Target, toxin YoeB: MNIEFTPEGWEDYLWFQQNDKAGLKRINLLIKSIQREPFDGLGKPEPLKHNLSGFWSRRITGEHRLVYAVEDDEIRVVMCRYHY

Starting nanobody, numbered sequentially along the chain: QVQLVESGGGLVQPGGSLRLSCAASGFTIRKGTMTWVRQAPGKGPEWIATIFVGDVTNYADSTKGRFTISRDNAKNTLYLQMTSLKPEDTALYYCARIDLERGRLGTPLYRGPGTQVTVSS

Predicted complex (target, then binder):
Amino acid sequence: MNIEFTPEGWEDYLWFQQNDKAGLKRINLLIKSIQREPFDGLGKPEPLKHNLSGFWSRRITGEHRLVYAVEDDEIRVVMCRYHY
Amino acid sequence: QVQLVESGGGLVQPGGSLRLSCAASGFTIRKGTMTWVRQAPGKGPEWIATIFVGDVTNYADSTKGRFTISRDNAKNTLYLQMTSLKPEDTALYYCARIDLERGRLGTPLYRGPGTQVTVSS
């Protein structure tokens, strides 16, 4: 399953790479979990509602969420800093 | 040419049931994320339900347990089964393919013209 980052998602990922190595490691584990089971697994996967319907979240920390979508054979990461 | 055409609306008594259909053409419904939205007169759009790849579903609290989203991939058609209908369910119901591109969270890419559901005695 291919991984694609939006520009905003990629900027968030780079922020973790530079500022929070434990958070980056967590994100990498979550992405592997999504590739294996897109809607189940690590980080309490949750479908989002209302204006965020069509996206899923996984918990990185209390402050941060990994927000992604699954289309066809692709995972699209749209953010990984802060809460939506 | 992408098209979505809804059908199955009508007048129904409270407590009744309807099944809405959304026939899709120009793209393959199985590969995407599809949603039902309703809009009552003078109100903003209200998200009802979403179906994801692999038929995973999510429902709005207002209709959870009463409405069921599904699809028939062979017919390229999305469905909304509605039961226990109430007057507050009166609205224009439309289906949409959700645009999951960055920066447009929750914005439908394609929607149909909708089908009217009226729940009245």
């Amino acid at each position: 399953m291919n991984i694609e980052f939006t520009p905003e998602g990629w900027e968030d990922y780079l922020w973790f790479q530079q500022n929070d190595k434990a958070g980056l490691k967590r994100i990498n584990l979550l992405i592997k979990s999504i590739q294996r089971e897109p809607f189940d697994g690590l980080g309490k996967p949750e479908p989002l509602k209302h204006n965020l319907s069509g996206f899923w979240s996984r918990r990185i920390t209390g402050e941060h969420r990994l927000v992604y979508a699954v289309e066809d054979d692709e995972i699209r990461v749209v953010m990984c800093r802060y809460h939506y | 040419q992408v098209q979505l055409v809804e059908s199955g609306g009508g007048l129904v008594q409270p407590g009744g049931s309807l099944r809405l259909s959304c026939a899709a053409s120009g793209f393959t419904i199985r590969k995407g994320t599809m949603t039902w939205v309703r809009q009552a007169p003078g109100k903003g759009p209200e998200w009802i339900a979403t179906i994801f790849v692999g038929d995973v579903t999510n429902y709005a609290d207002s209709t959870k347990g009463r409405f069921t989203i599904s699809r028939d991939n062979a017919k390229n058609t999305l469905y909304l089964q509605m039961t226990s209908l109430k007057p507050e369910d009166t609205a224009l119901y439309y289906c949409a393919r959700i645009d999951l591109e960055r920066g447009r969270l929750g914005t439908p890419l394609y929607r149909g013209p909708g089908t009217q559901v009226t729940v009245s005695s």

Every structure and outcome here comes from computed predictions of the interface, not from measurement.

## Mutant 1

Basically, N58E with L100Y pushes predicted binding downward. In the starting design, N58 in CDR2 rests against target P47, and L100 in CDR3 against target G54, F55, A69 and E71. The mutant has no reliable placement on the target, so new contacts cannot explain the drop. The starting design stays the running best.

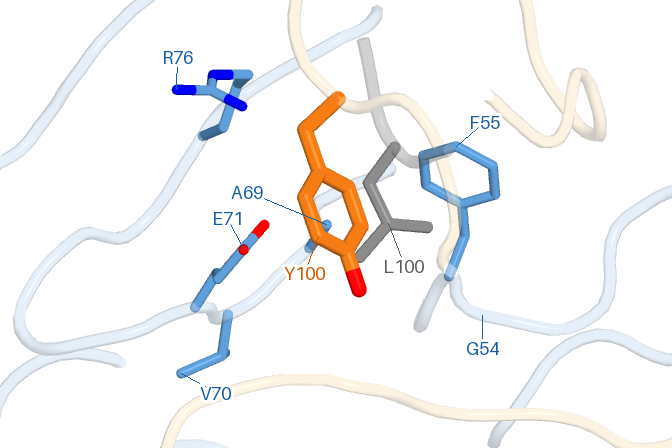
L100Y near target F55, A69 and E71, with the old side chain gray, the new one orange and target residues blue. Here and below, any dashes link polar atoms that lie close in one sampled model; the discussion ignores those that don't recur across predictions.

## Mutant 2

The T33S, F52M, R102N variant shows much poorer predicted binding. Beforehand, binder T33 only grazes the target and R102 makes no lasting contact, whereas F52 lies against target F39, P47, G54 and W56. Removing a ring from that aromatic patch is a plausible cost, though the mutant's position is too uncertain to check.

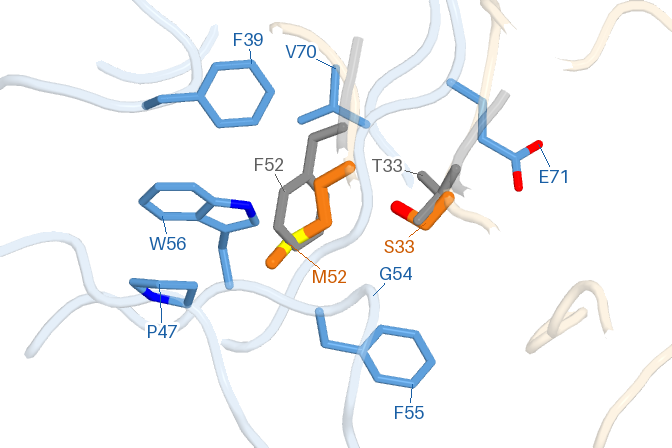
F52M and T33S, with target F39, P47, W56 and E71.

## Mutant 3

Under T50G, I98Q and G106I, modelled binding is far worse. Binder T50 and I98 originally brush target S53 and G54, while G106 makes a backbone-to-backbone hydrogen bond with target N51. Isoleucine allows fewer backbone shapes than glycine and may disturb that bond, but no dependable complex emerges.

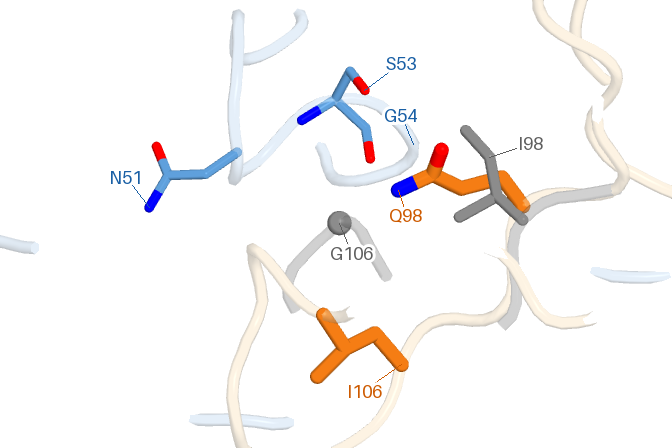
I98Q and G106I laid onto the earlier pose, beside target N51, S53 and G54.

## Mutant 4

Together, K31H and T50Q push predicted binding sharply downward. In the running best, K31 in CDR1 leans on target D72, and their backbones share a hydrogen bond. Histidine gives up most of the positive charge beside this acid, and glutamine may crowd target S53. Both ideas are guesses, since the mutant cannot be placed reliably.

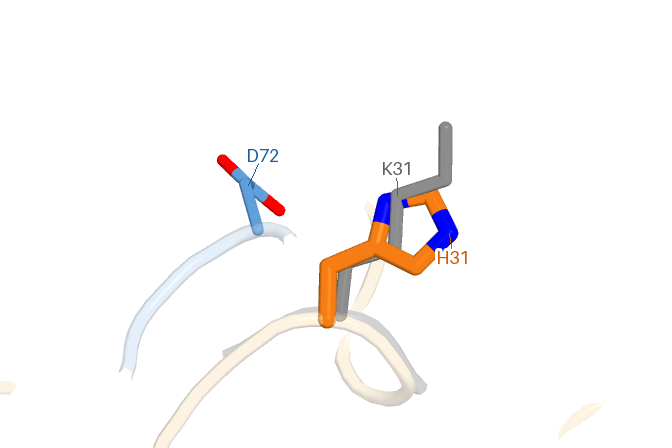
K31H beside target D72.

## Mutant 5

The G32K, F52K, N58R variant shows much poorer computed binding. Binder G32 starts out just reaching target E71, while F52 and N58 both touch target P47. The new contacts are unresolved, but two long, positive side chains probably suit the largely nonpolar surface around that proline badly.

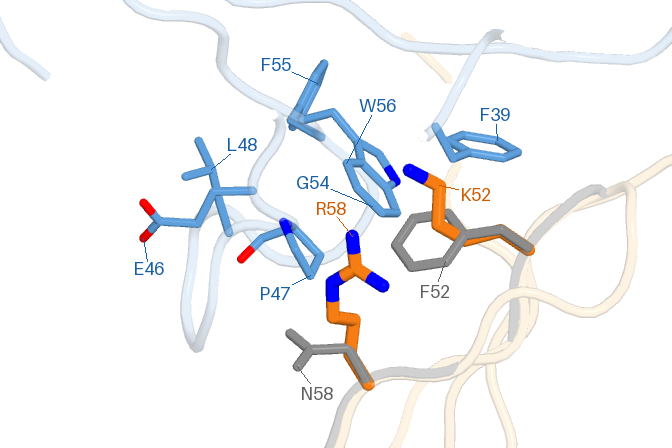
F52K and N58R laid onto the earlier pose, near target F39, P47 and W56.

## Mutant 6

Under F52Y, I98L and E101R, predicted binding is far better. Y52 keeps a ring on target F39, P47, G54 and W56, and L98 stays in light contact. Where E101 had no steady partner, R101 forms a salt bridge with target E4 and lies along target R76 despite their like charges. Binder K31 and R97 gain salt bridges to target D73 and D72, respectively.

Better charge matching probably helps, though no mutation is tested alone. All three enter the running best.

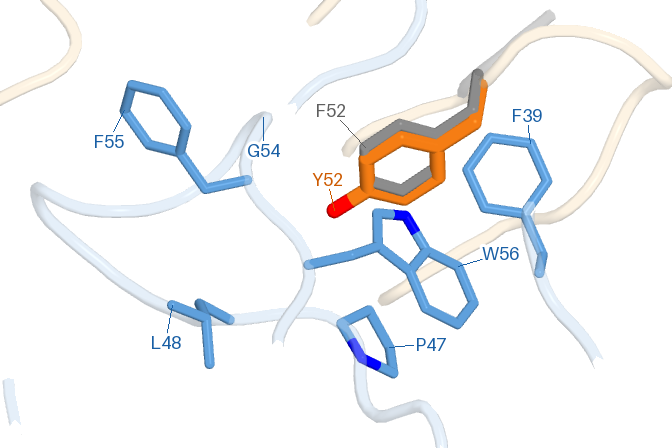
F52Y among target F39, P47, G54 and W56.

## Mutant 7

Basically, combining R30S, L100F and R104T pushes expected binding downward. Binder position 30 stays out of contact, and F100 keeps leucine's partners while adding target E71. T104 gives up arginine's salt bridge to target D12 and its contact with M79, and binder R101 loses its bridge to target E4. The lost charge pairs may explain the decline.

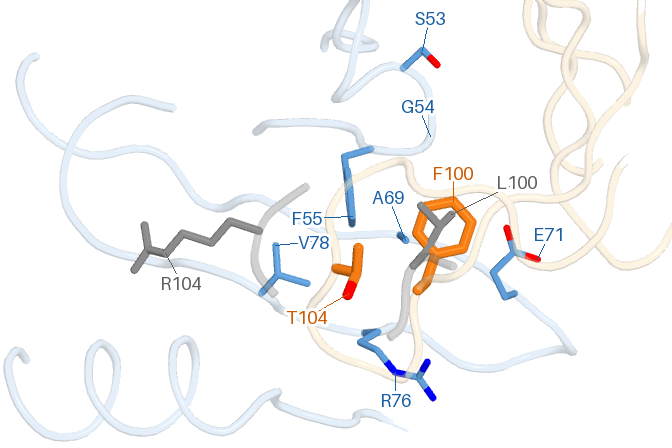
L100F and R104T, with target F55, A69, E71 and R76.

## Mutant 8

The R97E, R101N variant shows poorer predicted binding. Binder position 97 loses its salt bridges to target E71 and D72. N101 drops the bridge to target E4 and merely skims T6, F55 and R76. These acidic parts of the target seem to prefer positive partners in CDR3.

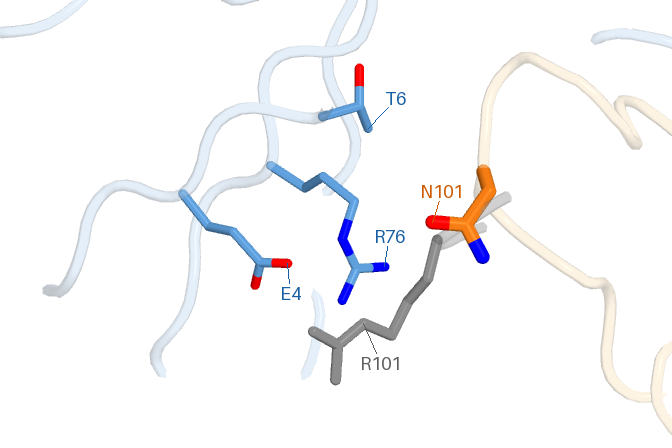
R101N near target E4, T6 and R76.

## Mutant 9

Under T50L, V53Y and Y59W, modelled binding is far worse. L50 presses more closely on target S53, and Y53 spreads over target M1, F39, V70 and D73, hydrogen bonding to the last. W59 finds no steady partner. Meanwhile, binder W47, Y52 and N58 lose interactions with target H50, P47 and L48, respectively. The added bulk may buy local contact at its neighbours' expense.

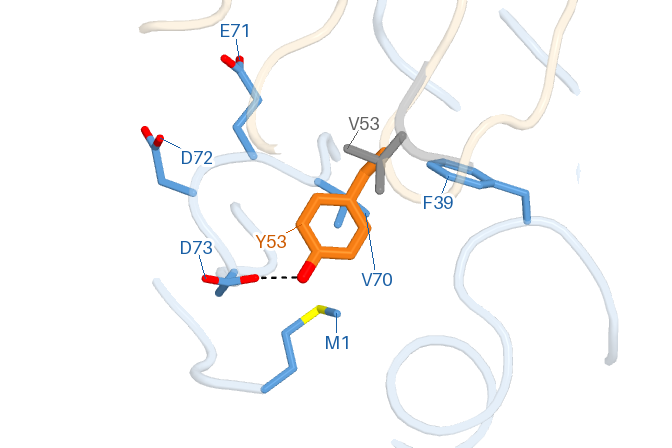
V53Y with target M1, F39, V70 and D73.

## Mutant 10

Y52L with R101K pushes predicted binding steeply downward. The mutations remove the ring lying on target F39 and W56 and replace the arginine paired with target E4. Lysine preserves the charge, making the ring the likelier loss, but there is no trustworthy bound arrangement to inspect.

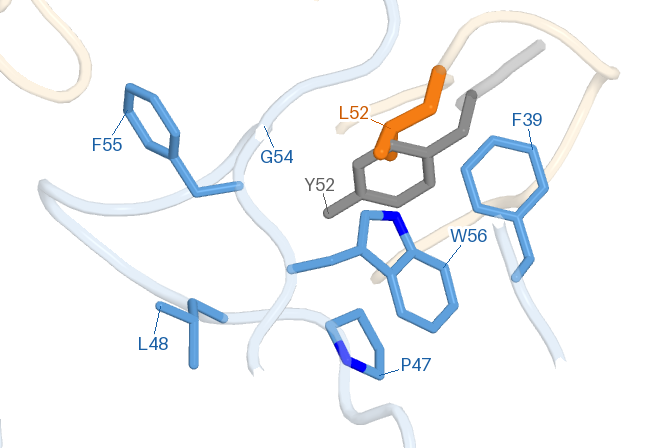
Y52L near target F39, P47 and W56.

## Mutant 11

The N58Y, G106H variant shows much poorer computed binding. In the running best, N58 touches target P47 and hydrogen bonds to the backbone of target L48, while G106 bonds to the backbone of target N51. Rings may be too large for these close approaches, although the mutant's contacts remain undetermined.

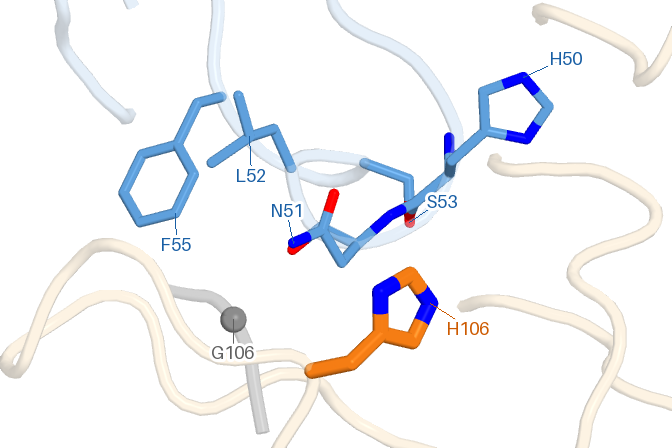
G106H laid onto the earlier pose, beside target H50, N51 and L52.

## Mutant 12

Under R97Q and R101F, predicted binding is far worse. F101 lies broadly across target A69 to E71 and E74 to R76 but cannot bridge to E4. Q97 forfeits the salt bridges to target E71 and D72, and binder K31 loses its bonds to target D72 and D73. The wider packing apparently fails to repay those polar losses.

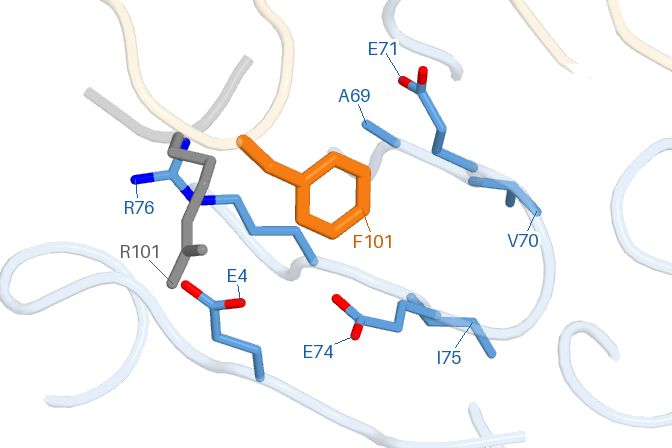
R101F with target E4, A69, E71, I75 and R76.

## Mutant 13

Basically, V53I with G103A pushes predicted binding upward. I53 settles against target V70 and E71, where valine only grazed F39 and V70, and A103 firms up a faint contact with target V78. Each adds a single carbon, plausibly filling a small gap. The gain comes even though binder R101 loses its hold on target E4 and R76. Both mutations join the running best.

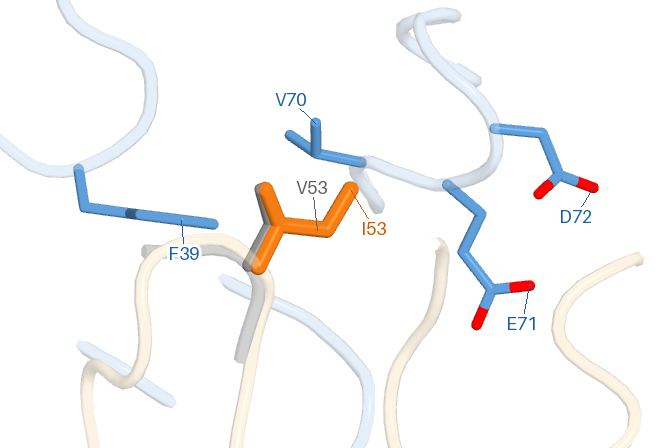
V53I beside target F39, V70 and E71.

## Mutant 14

The G32K, T50Y, L100V variant shows much poorer modelled binding. K32 gains a salt bridge to target D72, V100 retains leucine's partners, and Y50 adds packing to the existing hydrogen bond with target S53. However, binder framework residue W47 loses contact with target K49 and H50, along with its hydrogen bond to S53. The large tyrosine may be displacing it.

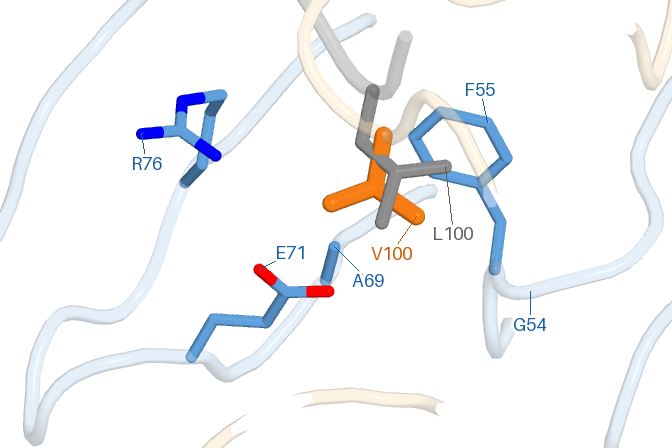
L100V near target F55, A69, E71 and R76.

## Mutant 15

Under Y52L, N58T and R102N, expected binding is far worse. The replaced side chains supply the ring on the target's aromatic patch, hydrogen bonds to the backbone of target S53 and L48, and a salt bridge to target E8. Any of these could matter, and the mutant gives no credible complex to distinguish them.

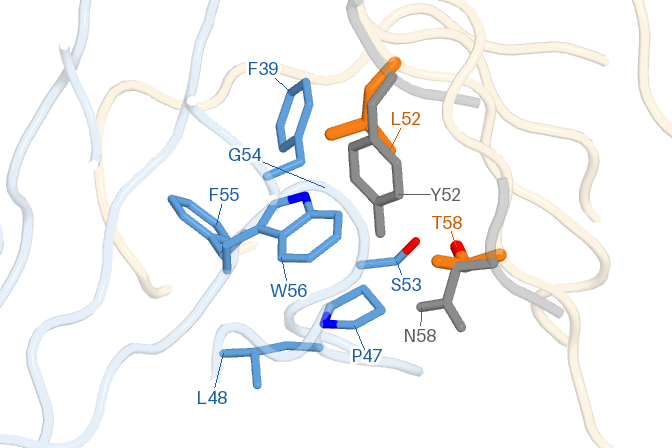
Y52L and N58T, with target F39, P47, L48 and W56.

## Mutant 16

Together, V56P, L100F and R104T push predicted binding sharply downward. P56 still meets target F39 and W56, F100 keeps leucine's site and adds a backbone hydrogen bond to target R76, and T104 loses only a glancing touch on target L52. Binder Y52 moves its hydrogen bond from target S53 to G54. These modest changes do not explain so large a drop.

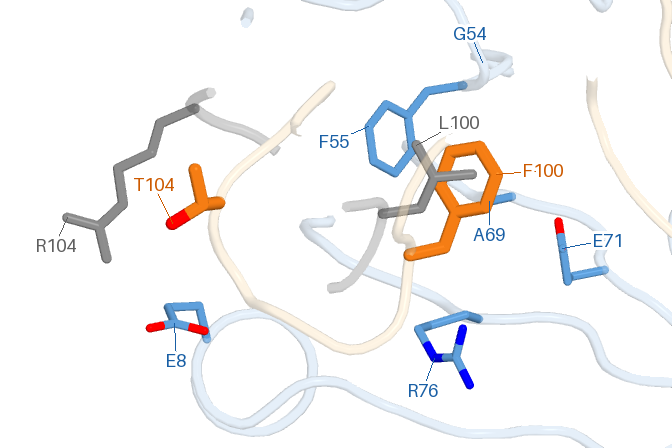
L100F and R104T near target E8, F55, A69 and R76.

## Mutant 17

The L100F, R104T, L109Y variant shows better predicted binding. The binder shifts, and F100 leaves target G54 and F55 to lie across A69 to E71 and E74 to R76. Y109 hydrogen bonds to the backbone of target S53 and G54, where leucine had no steady contact, while T104 touches only lightly. Binder K31 gains a salt bridge to target D72, though binder N58 and D61 lose their bonds to target L48 and K49.

L100F and R104T also appear in mutants 7 and 16, which fare worse, so Y109 may support a pose that suits the phenylalanine. Those mutants carry other mutations too, leaving this an inference. All three pass into the running best.

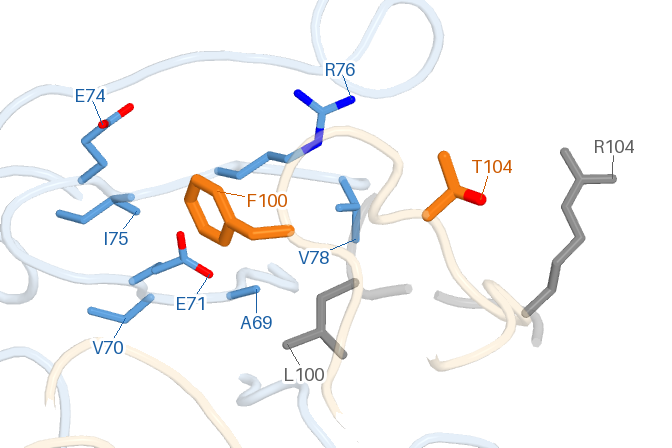
L100F and R104T with target A69, V70, I75 and R76, the old binder laid onto the new pose.

## Mutant 18

Under I53T, D99E and A103P, computed binding is far worse. The smaller, polar T53 lets go of target V70 and D72 and hardly reaches F39. P103 loses contact with target F55 and the backbone hydrogen bond to target R76, perhaps because proline reshapes the loop. Binder position 99 stays unengaged, but F100 slips off target V70 and I75.

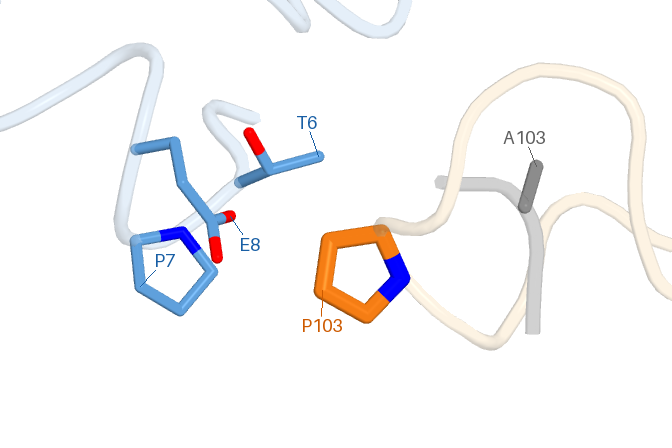
A103P near target T6, P7 and E8, the old binder laid onto the new pose.

## Mutant 19

Basically, restoring starting residues through F100L, R101E and Y109L pushes predicted binding far downward. The pose shifts, returning L100 to target G54 and F55, and L109 cannot make tyrosine's hydrogen bonds. E101 trades salt bridges with target E4 and E74 for a like charge beside E4. The replaced residues appear important as a group, with their individual shares unknown.

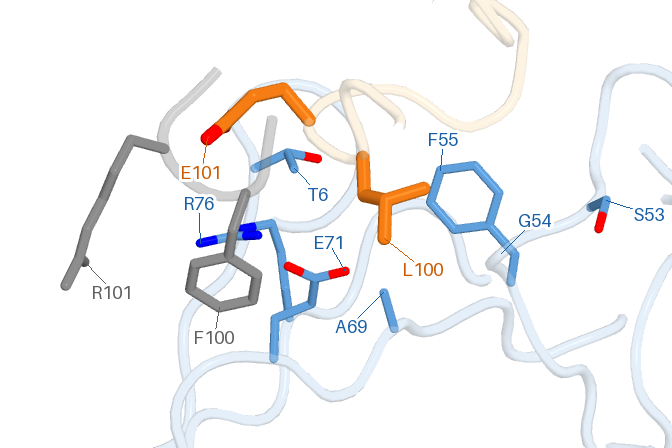
F100L and R101E with target F55, A69, E71 and R76, the old binder laid onto the new pose.

## Overall best

Mutant 17 is the overall best, with far better predicted binding than the start and a confidently modelled interface. It carries F52Y, V53I, I98L, L100F, E101R, G103A, R104T and L109Y.

Final sequence: QVQLVESGGGLVQPGGSLRLSCAASGFTIRKGTMTWVRQAPGKGPEWIATIYIGDVTNYADSTKGRFTISRDNAKNTLYLQMTSLKPEDTALYYCARLDFRRATLGTPYYRGPGTQVTVSS

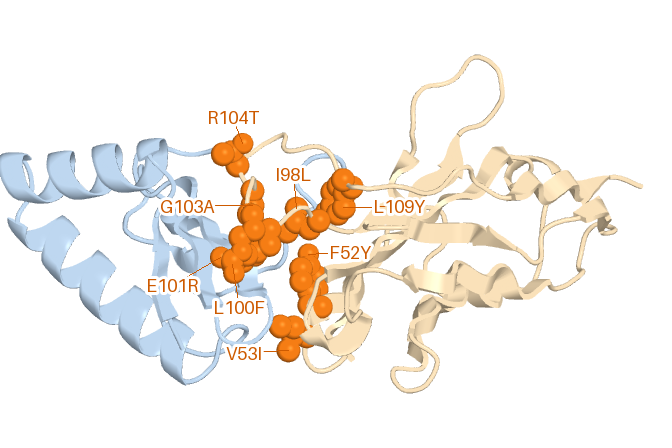
The final complex, with the target pale blue, the binder pale orange and side chains that differ from the start as orange spheres.

## What YoeB wants from a binder

The predictions favor an aromatic ring at binder position 52 against target F39, P47 and W56, flanked by the nonpolar binder residues I53 and V56. In CDR3, they favor F100 across the target's strands together with Y109 bonding to its backbone, while binder L98, A103 and L105 cover target F55. Positive side chains at binder positions 31, 97 and 101 match the target's acids D72, E71, E4 and E74.

They also favor keeping binder W47 against target K49, H50 and S53, with threonine at binder position 50 and glycine at 106. Since mutations come in groups, these preferences are inferred. The binder changes to avoid are removing the ring at 52, stripping positive charge from 97 and 101, putting proline at 56 or 103, and adding bulk that gains one contact while dislodging others.